Interviewer: The target is a translation elongation factor-like protein from Anaerolineaceae: MEGKKVGEVVHYYDRISVAVIDVRGALKIGDTVHFLGHGSDFQQSISSMQIENEPILQANLGDMIALKTIKPVKRGTTLYVITD

The starting binder is an antibody Fv: VH: EVQLQQSGAEVVRSGASVKLSCTASGFTITSFEMHWVKQRPEKGLEWIGWILAGRGAYYVPKFQGKATMTADTSSNTAYLQLSSLTSEDTAVYYCNALYDNFDQIYDYWGQGTLVTVSA VL: DIVMTQSQKFMSTSVGDRVSITCKASQNVYNELAWYQQKPGQSPKLMIYSATSRYTGVPDRFTGSGSGTDFTLTISNMQSEDLADYFCQQYVIVDRTFGAGTKLELK

Structure prediction before any mutation:
């Protein structure tokens, strides 16, 4: 699946299924992202994102976001936005 | 006391536009996703989208061009404008404020506004 | 779009009964599912989120279960104030969709 690298998982909270992402490229609500590496290989839609407990519609280089994931992910897992 | 107060019922002509309001008290809309939901008695509930005051909005595809959401943080009010009204737009429209801080969920609903589109 | 199917439009019940309302998703929604209650003339009220978590103030007699595509809302010891429409909703993708509803009626 072809995509643009947009970030990396830097932490994961198991209890609430939330990954903390260091964002390295544009990412927005409605995008499909691919989590790849460290045992992960799955895609999901971005239905919500937060910075410091505030909802956002778009994240850009340098943002540190919180994102619920449909499956657990490990630190170091790479995120790609799938463009069509 | 937390409340979402929606504007009163509207009877509007086919082809016109209408703008509905939803004013929050007891909380500030700036941290909330302000959702809009359409309900017709035989068609059930349809999600229109949500707006983050001062940051932008997301619309489901079928409502793009039909619905326009705005918000005014100074009056703590979210708005839904419906354009080019047809009989299919006759419905109750709810505003719904949602905030999830991963510890608690806050889910508040307005009382709904009936829009009736006349021929 | 993800279609949410509530196969029972109406369910007859009595006070004190155990009632189970089902919801089926057209594709995997994991645990990203909510249940709403709506009484006549009122707005929807959130009852369950994340498939199994009760919203604040919701009585213990309401239990959500299931994951993936098959979900159930169970009301134990049904009370007269529980007579309402019940809707499931998925939010796994940004375009949220609702089931058509199940109306609880007295026998």
């Amino acid at each position: 699946m072809e995509g643009k690298k947009v970030g990396e998982v830097v932490h994961y909270y198991d209890r609430i299924s939330v990954a903390v992402i260091d964002v390295r490229g544009a990412l927005k609500i409605g995008d499909t992202v691919h989590f790849l590496g460290h045992g992960s290989d799955f895609q999901q839609s971005i239905s919500s994102m937060q910075i410091e407990n505030e909802p956002i519609l778009q994240a850009n280089l340098g943002d540190m976001i919180a994102l619920k994931t449909i499956k657990p992910v490990k630190r170091g897992t790479t995120l790609y936005v799938i463009t069509d | 006391e937390v409340q979402l107060q929606q504007s009163g019922a509207e009877v509007v002509r086919s082809g016109a536009s209408v703008k509905l309001s939803c004013t929050a008290s007891g909380f500030t809309i700036t941290s909330f996703e302000m959702h809009w939901v359409k309900q017709r008695p035989e068609k059930g509930l349809e999600w229109i989208g949500w707006i983050l005051a001062g940051r932008g909005a997301y619309y489901v595809p079928k409502f793009q061009g039909k619905a326009t959401m705005t918000a005014d943080t100074s009056s703590n009010t979210a708005y839904l404008q419906l354009s080019s009204l047809t009989s299919e737009d006759t419905a109750v429209y709810y505003c719904n404020a949602l905030y999830d801080n991963f510890d608690q969920i806050y889910d508040y609903w307005g009382q709904g506004t009936l829009v009736t589109v006349s021929a | 779009d993800i279609v949410m199917t509530q196969s029972q439009k109406f369910m007859s019940t009595s006070v004190g009964d155990r009632v189970s309302i089902t919801c089926k998703a057209s594709q995997n929604v994991y645990n990203e599912l909510a249940w709403y209650q709506q009484k006549p003339g009122q707005s929807p009220k959130l009852m369950i989120y994340s498939a199994t978590s009760r919203y604040t103030g919701v009585p213990d007699r309401f239990t959500g279960s299931g994951s993936g595509t098959d979900f159930t809302l169970t009301i134990s010891n049904m009370q007269s104030e529980d007579l309402a429409d019940y809707f499931c909703q998925q939010y796994v993708i940004v375009d949220r969709t609702f089931g058509a509803g199940t109306k609880l009626e007295l026998k």

Where do they meet?

Designer: The heavy loops cover the target's N53 to L57 loop and reach I16, I29, Q50 and K68. The light loops lie against I29, G30, S45, S47 and I70. Numbering is sequential along each chain; binder residues are marked heavy or light, and the rest are the target's. Every structure and outcome here is computed, with no binding measured. Each mutant is compared with the template, the best design so far.

Interviewer: Heavy E33 in CDR-H1 rests on P55, and heavy Y99 in CDR-H3 hydrogen-bonds to the N53 backbone. Would heavy E33D+Y99W be a stronger or weaker candidate?

Designer: Much weaker, the prediction says, with no reliable placement on the target. Aspartate may be too short or tryptophan too bulky, but the effects can't be separated.

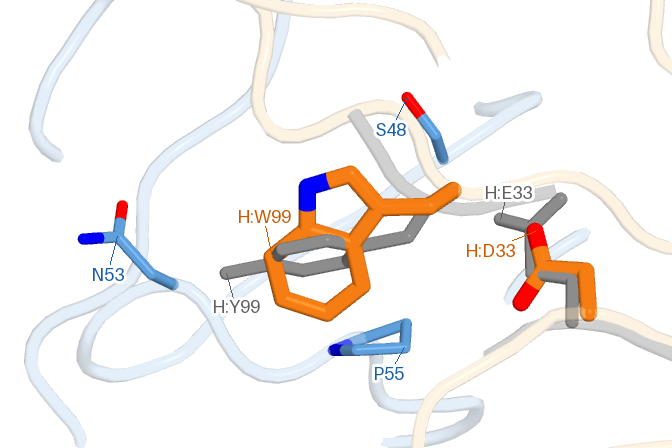
Heavy E33D+Y99W near target S48, N53 and P55, with old side chains gray, new ones orange and target residues blue. In every panel, a dashed line is a polar contact in that particular model; a bond that most other predictions lack is treated as absent in the text.

Interviewer: Heavy N101 grazes N53, whose backbone bonds to heavy Y99. Before I order heavy Y99K+N101L, does it hurt binding?

Designer: No, it's predicted to be essentially neutral, so the template stays. The lysine loses the backbone bond, while the leucine packs against N53. Heavy D100 loses its salt bridge to K68, but heavy D103 gains one to R15 and light S50 bonds to K68. The gains and losses may cancel.

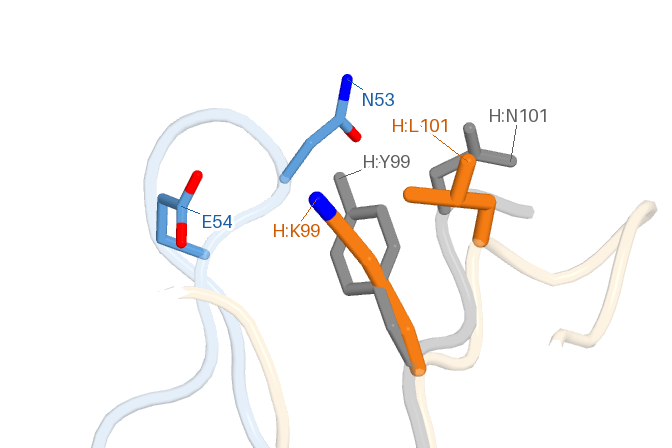
Heavy Y99K+N101L beside target N53 and E54.

Interviewer: Light Y30 in CDR-L1 lies against I70, and light I93 in CDR-L3 against S45. What's the likely effect of light Y30I+I93F?

Designer: A predicted loss in binding. The pose is too uncertain to read contacts from. Perhaps I70 favors a broad ring, or phenylalanine fits poorly at S45.

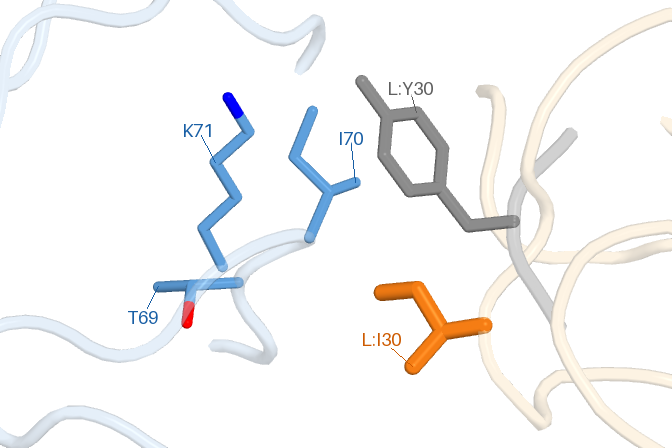
Light Y30I beside target T69, I70 and K71.

Interviewer: Heavy S31 hydrogen-bonds to E54, and light V94 nestles against I29, G30 and S47. Does heavy S31Y + light V94L improve complementarity?

Designer: No, predicted binding worsens sharply, and no dependable complex emerges. Both edits enlarge small contact residues, so crowding is plausible, as is loss of the serine's bond.

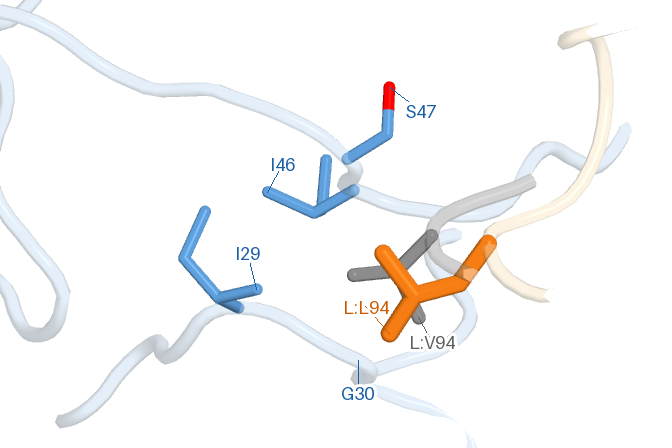
Light V94L among target I29, G30, I46 and S47.

Interviewer: Heavy T30 in CDR-H1 only brushes E54, and light V92 in CDR-L3 skims S45, S47 and I70. What happens with heavy T30Y + light V92I?

Designer: Predicted binding increases, and this becomes the template. The tyrosine packs against E54, while the isoleucine stays as peripheral as the valine. Heavy E33 loses its contact with P55. The ring's longer reach may explain the gain, though neither edit is tested alone.

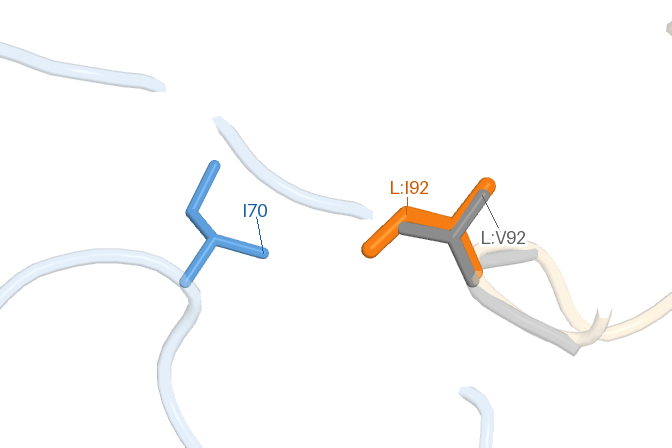
Light V92I beside target I70.

Interviewer: Heavy L98 and D103, both in CDR-H3, have no consistent target contact. Would binding be better or worse after heavy L98F+D103G?

Designer: Better, as modelled, and both edits carry forward. Heavy F98 still has no steady contact, and heavy G103 just brushes I16. However, heavy F102 trades V18, Q50 and A66 for Y13, and light Y91 gains a backbone hydrogen bond to S47. That suggests an indirect effect, perhaps a reshaped loop, since glycine allows backbone angles other residues resist.

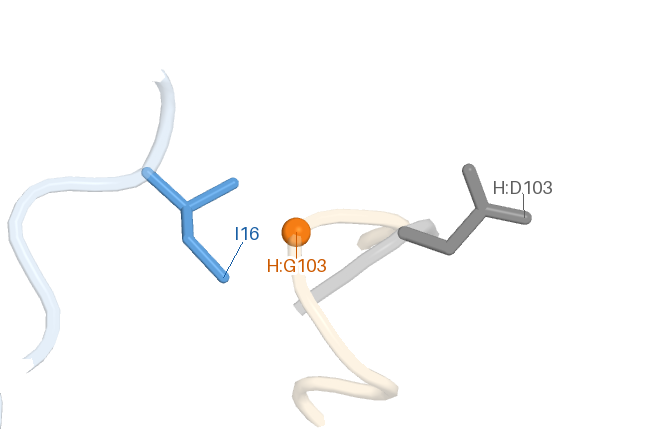
Heavy D103G beside target I16.

Interviewer: Light Y91 now has that bond to S47, and heavy G56 in CDR-H2 grazes L57. Is heavy G56K + light Y91V a stronger or weaker candidate?

Designer: Far weaker, it seems from the prediction, which finds no convincing pose. Lysine may strain a turn suited to glycine, or losing the tyrosine ring may unsettle the light loop.

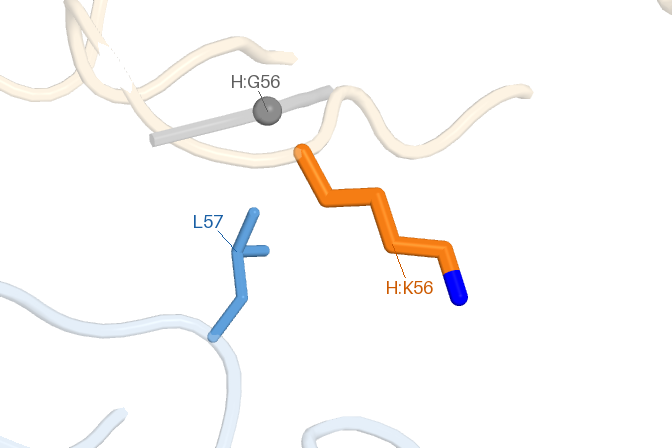
Heavy G56K near target L57, laid onto the template's pose.

Interviewer: Heavy L52 in CDR-H2 lies across P55, I56 and L57, and heavy F102 sits against Y13 and I16. Does heavy L52A+F102P hurt?

Designer: Yes, predicted binding suffers badly, and the placement becomes unreliable. Both edits remove hydrophobic surface, and proline also constrains the backbone, so two contact patches probably weaken together.

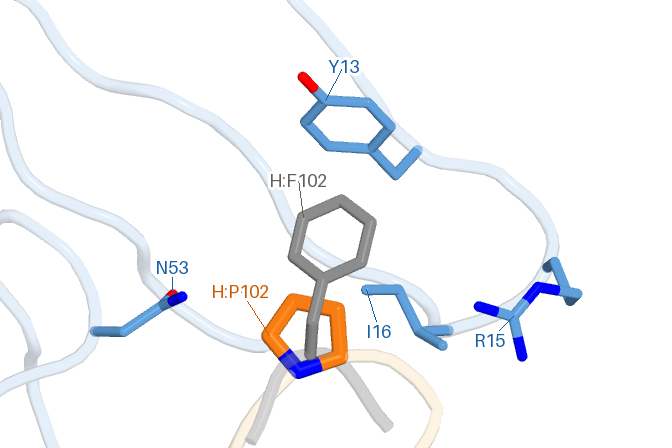
Heavy F102P near target Y13, R15, I16 and N53, laid onto the template's pose.

Interviewer: Light R96 in CDR-L3 only just reaches S47. With heavy F102 back against Y13 and I16, what's the likely effect of heavy F102P + light R96G?

Designer: A large loss in predicted binding, again without a trustworthy pose. The shared proline is a natural suspect, but both mutants carry a second edit that could also do harm.

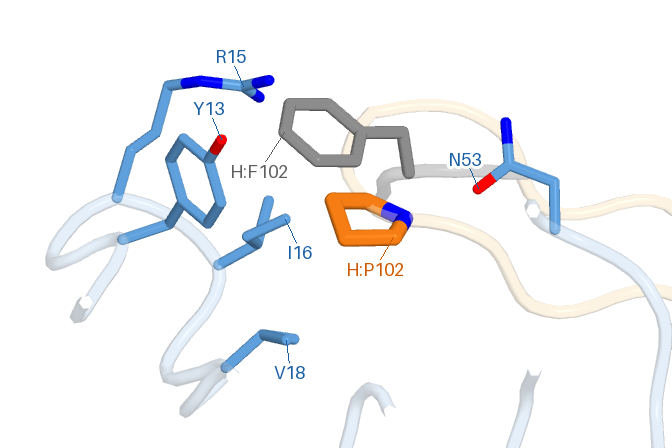
Heavy F102P near target Y13, I16 and V18, laid onto the template's pose.

Interviewer: Heavy L52 spans P55 to L57, and heavy D100 bonds through its backbone to Q50. Does heavy L52S+D100Y improve the fit?

Designer: No, modelled binding worsens. The serine touches P55 and bonds to its backbone but gives up I56 and L57. The tyrosine keeps the Q50 bond, adds one to the I16 backbone and meets V18. Heavy E33 and W50 gain contacts too, while heavy Y99 and light Y91 lose their bonds. Apparently the additions don't repay those losses and the missing hydrophobic cover.

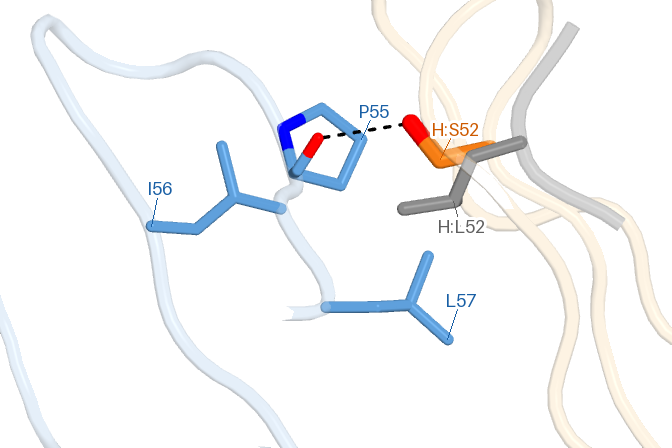
Heavy L52S beside target P55, I56 and L57.

Interviewer: Heavy Y30 leans on E54, while heavy A53 in CDR-H2 has no steady partner. Better or worse after heavy Y30S+A53P?

Designer: Neither; predicted binding is similar, and the template stands. The serine hardly reaches E54, and the proline makes no lasting contact. Heavy R55 gains a salt bridge to E54 and heavy E33 regains P55, which may compensate for the ring.

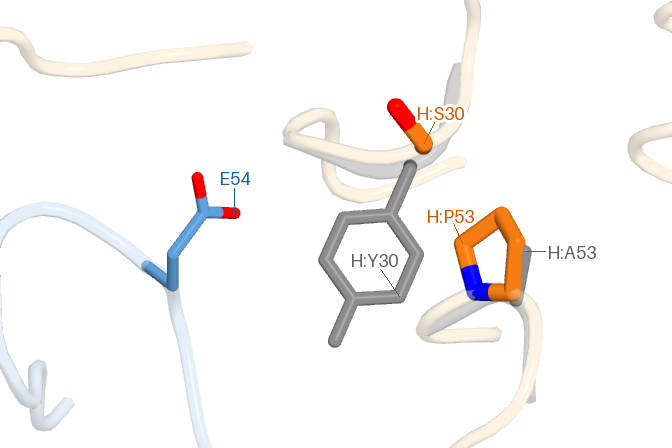
Heavy Y30S+A53P with target E54.

Interviewer: Heavy A57 in CDR-H2 brushes the target's L57, and heavy D100 has its backbone bond to Q50. Suppose I introduce heavy A57D+D100Q?

Designer: Predicted binding decreases steeply. Both positions keep those contacts, and heavy E33 and N101 even add packing on P55 and N53, so the contacts don't explain it. A charge beside the target's leucine might be costly, as might removing one near K68.

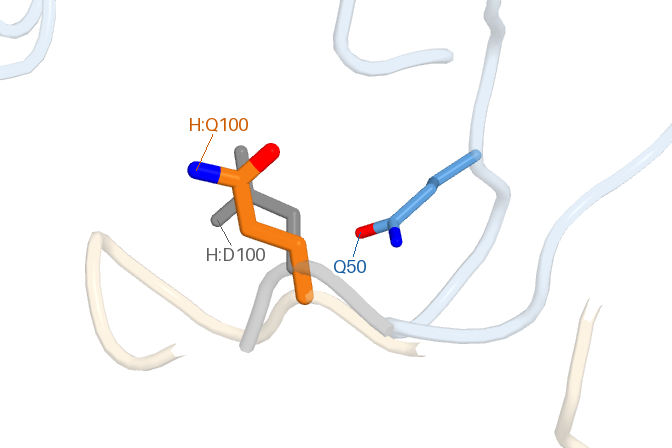
Heavy D100Q beside target Q50.

Interviewer: Heavy L52 covers P55 to L57, and heavy Y58 lightly touches I29 in this template. Would binding be better or worse after heavy L52W+Y58G?

Designer: Much worse, by prediction, with no well-defined complex. Tryptophan may overfill the space, and glycine may loosen CDR-H2. Mutants with alanine, serine or tryptophan at heavy 52 all lose, which suggests leucine fits well, although each has a companion edit.

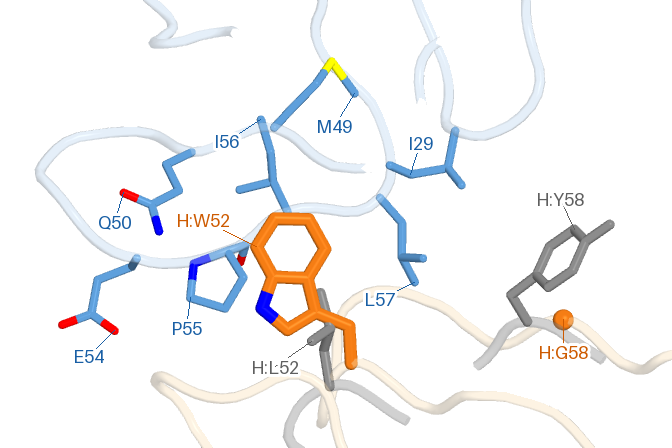
Heavy L52W+Y58G near target I29, P55, I56 and L57, laid onto the template's pose.

Interviewer: In CDR-L1, light N31 has no stable contact and light E32 barely reaches K68. Would light N31F+E32F be a stronger or weaker candidate?

Designer: Stronger, in the prediction, and it becomes the template. Light F31 packs against I70, and light F32 against K68, T69 and I70. Light R96 gains a bond to the S47 backbone, and heavy E33 returns to P55. Isoleucine and the stem of lysine offer nonpolar surface, which the rings probably cover better than the polar residues do.

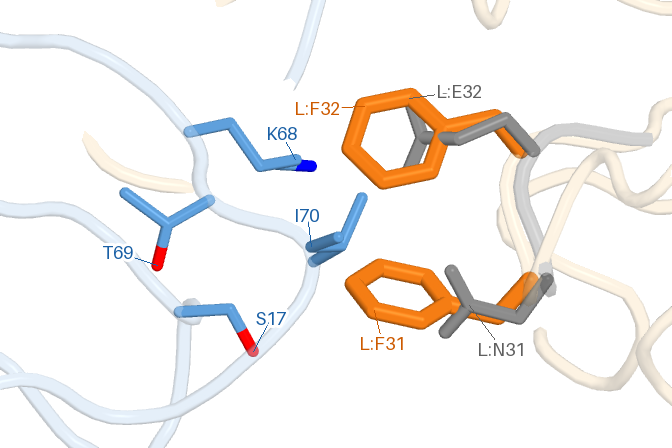
Light N31F+E32F near target S17, K68, T69 and I70.

Interviewer: So light F32 covers K68 to I70, and light R96 bonds to S47. Before I order light F32V+R96L, does it hurt?

Designer: Yes, expected binding suffers greatly. The valine only grazes I70, the leucine has no steady contact, and heavy E33 slips off P55. Losing both the ring's coverage and the hydrogen bond is the likely cause.

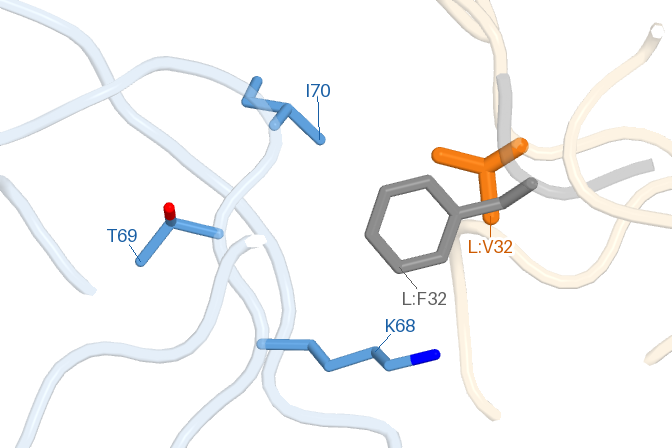
Light F32V beside target K68, T69 and I70.

Interviewer: Heavy E33 rests on P55, and heavy G56 skims L57. What's the likely effect of heavy E33L+G56S?

Designer: A large predicted loss, with the binding arrangement left uncertain. Leucine may not suit glutamate's surroundings, or the loop may need glycine. Both positions also appear in earlier losing pairs, so the blame stays unresolved.

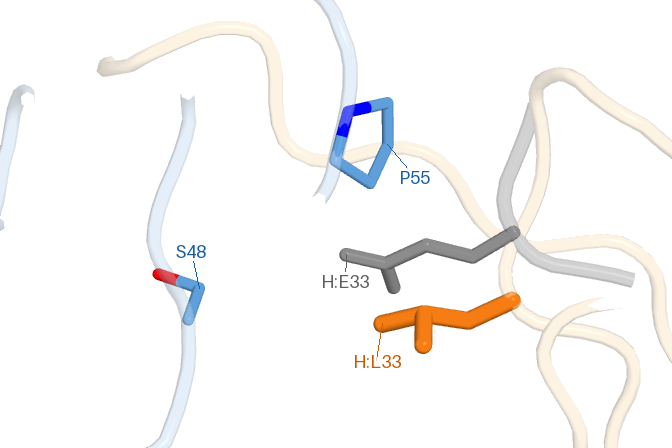
Heavy E33L near target S48 and P55.

Interviewer: Heavy Y30 now only brushes E54, while light F32 lies across K68 to I70. Does heavy Y30R + light F32I improve complementarity?

Designer: No, predicted binding worsens greatly. The arginine finds no steady partner, though heavy R55 pairs with E54, and the isoleucine scarcely touches I70. Heavy F102 leaves Y13 for V18 and Q50, and light R96 loses its S47 bond. Like valine, isoleucine seems unable to match the ring's reach, so hydrophobicity alone is probably insufficient.

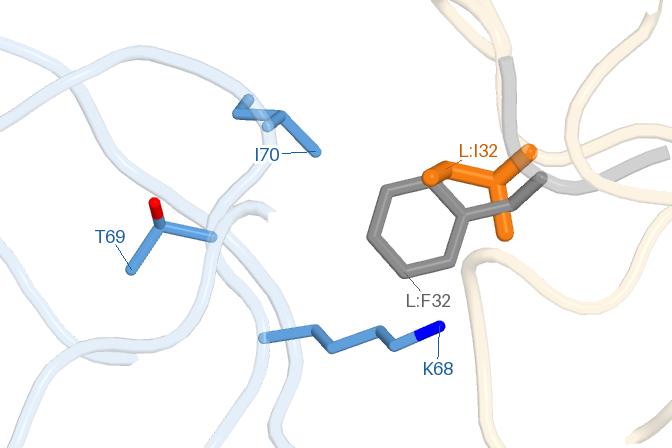
Light F32I beside target K68, T69 and I70.

Interviewer: Which design comes out best?

Designer: The one with heavy T30Y+L98F+D103G and light N31F+E32F+V92I. It is predicted to bind far better than the start, with a confidently modelled interface: VH: EVQLQQSGAEVVRSGASVKLSCTASGFTIYSFEMHWVKQRPEKGLEWIGWILAGRGAYYVPKFQGKATMTADTSSNTAYLQLSSLTSEDTAVYYCNAFYDNFGQIYDYWGQGTLVTVSA VL: DIVMTQSQKFMSTSVGDRVSITCKASQNVYFFLAWYQQKPGQSPKLMIYSATSRYTGVPDRFTGSGSGTDFTLTISNMQSEDLADYFCQQYIIVDRTFGAGTKLELK

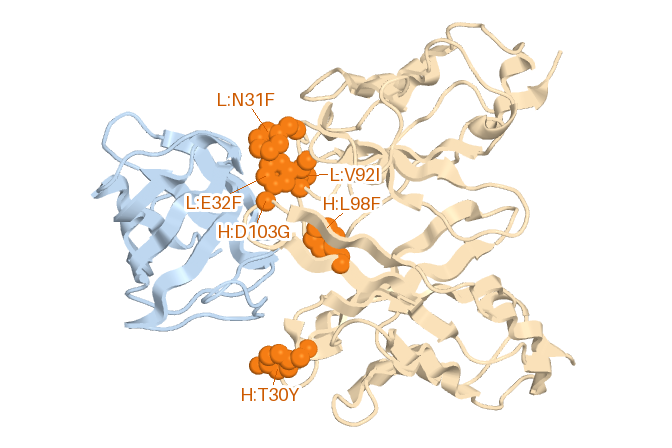
The final complex, with the target pale blue, the binder pale orange and side chains that differ from the start as orange spheres.

Interviewer: What does this target want from a binder?

Designer: The predictions favor aromatic rings at light 30, 31 and 32 over the K68 to I70 patch, heavy F102 against Y13 and I16, and a medium-sized hydrophobic residue, heavy L52, across P55 to L57. Heavy W50 and the compact light V94 cover I29, light I93 meets S45, and heavy E33 meets P55.

Around that packing, they favor hydrogen bonds from heavy S31 to E54, from heavy R55 and Y99 to the target loop's backbone, and from light Y91 and R96 to S47. Heavy D100 engages Q50 and K68. Heavy F98 with G103 appears to help indirectly, while heavy Y30 looks replaceable.

They disfavor branched aliphatic residues at light 32, shrinking or enlarging heavy L52, proline at heavy 102, and replacing heavy E33, G56 or D100, or light R96. Since every mutant pairs two edits, each of these single-position preferences remains an inference.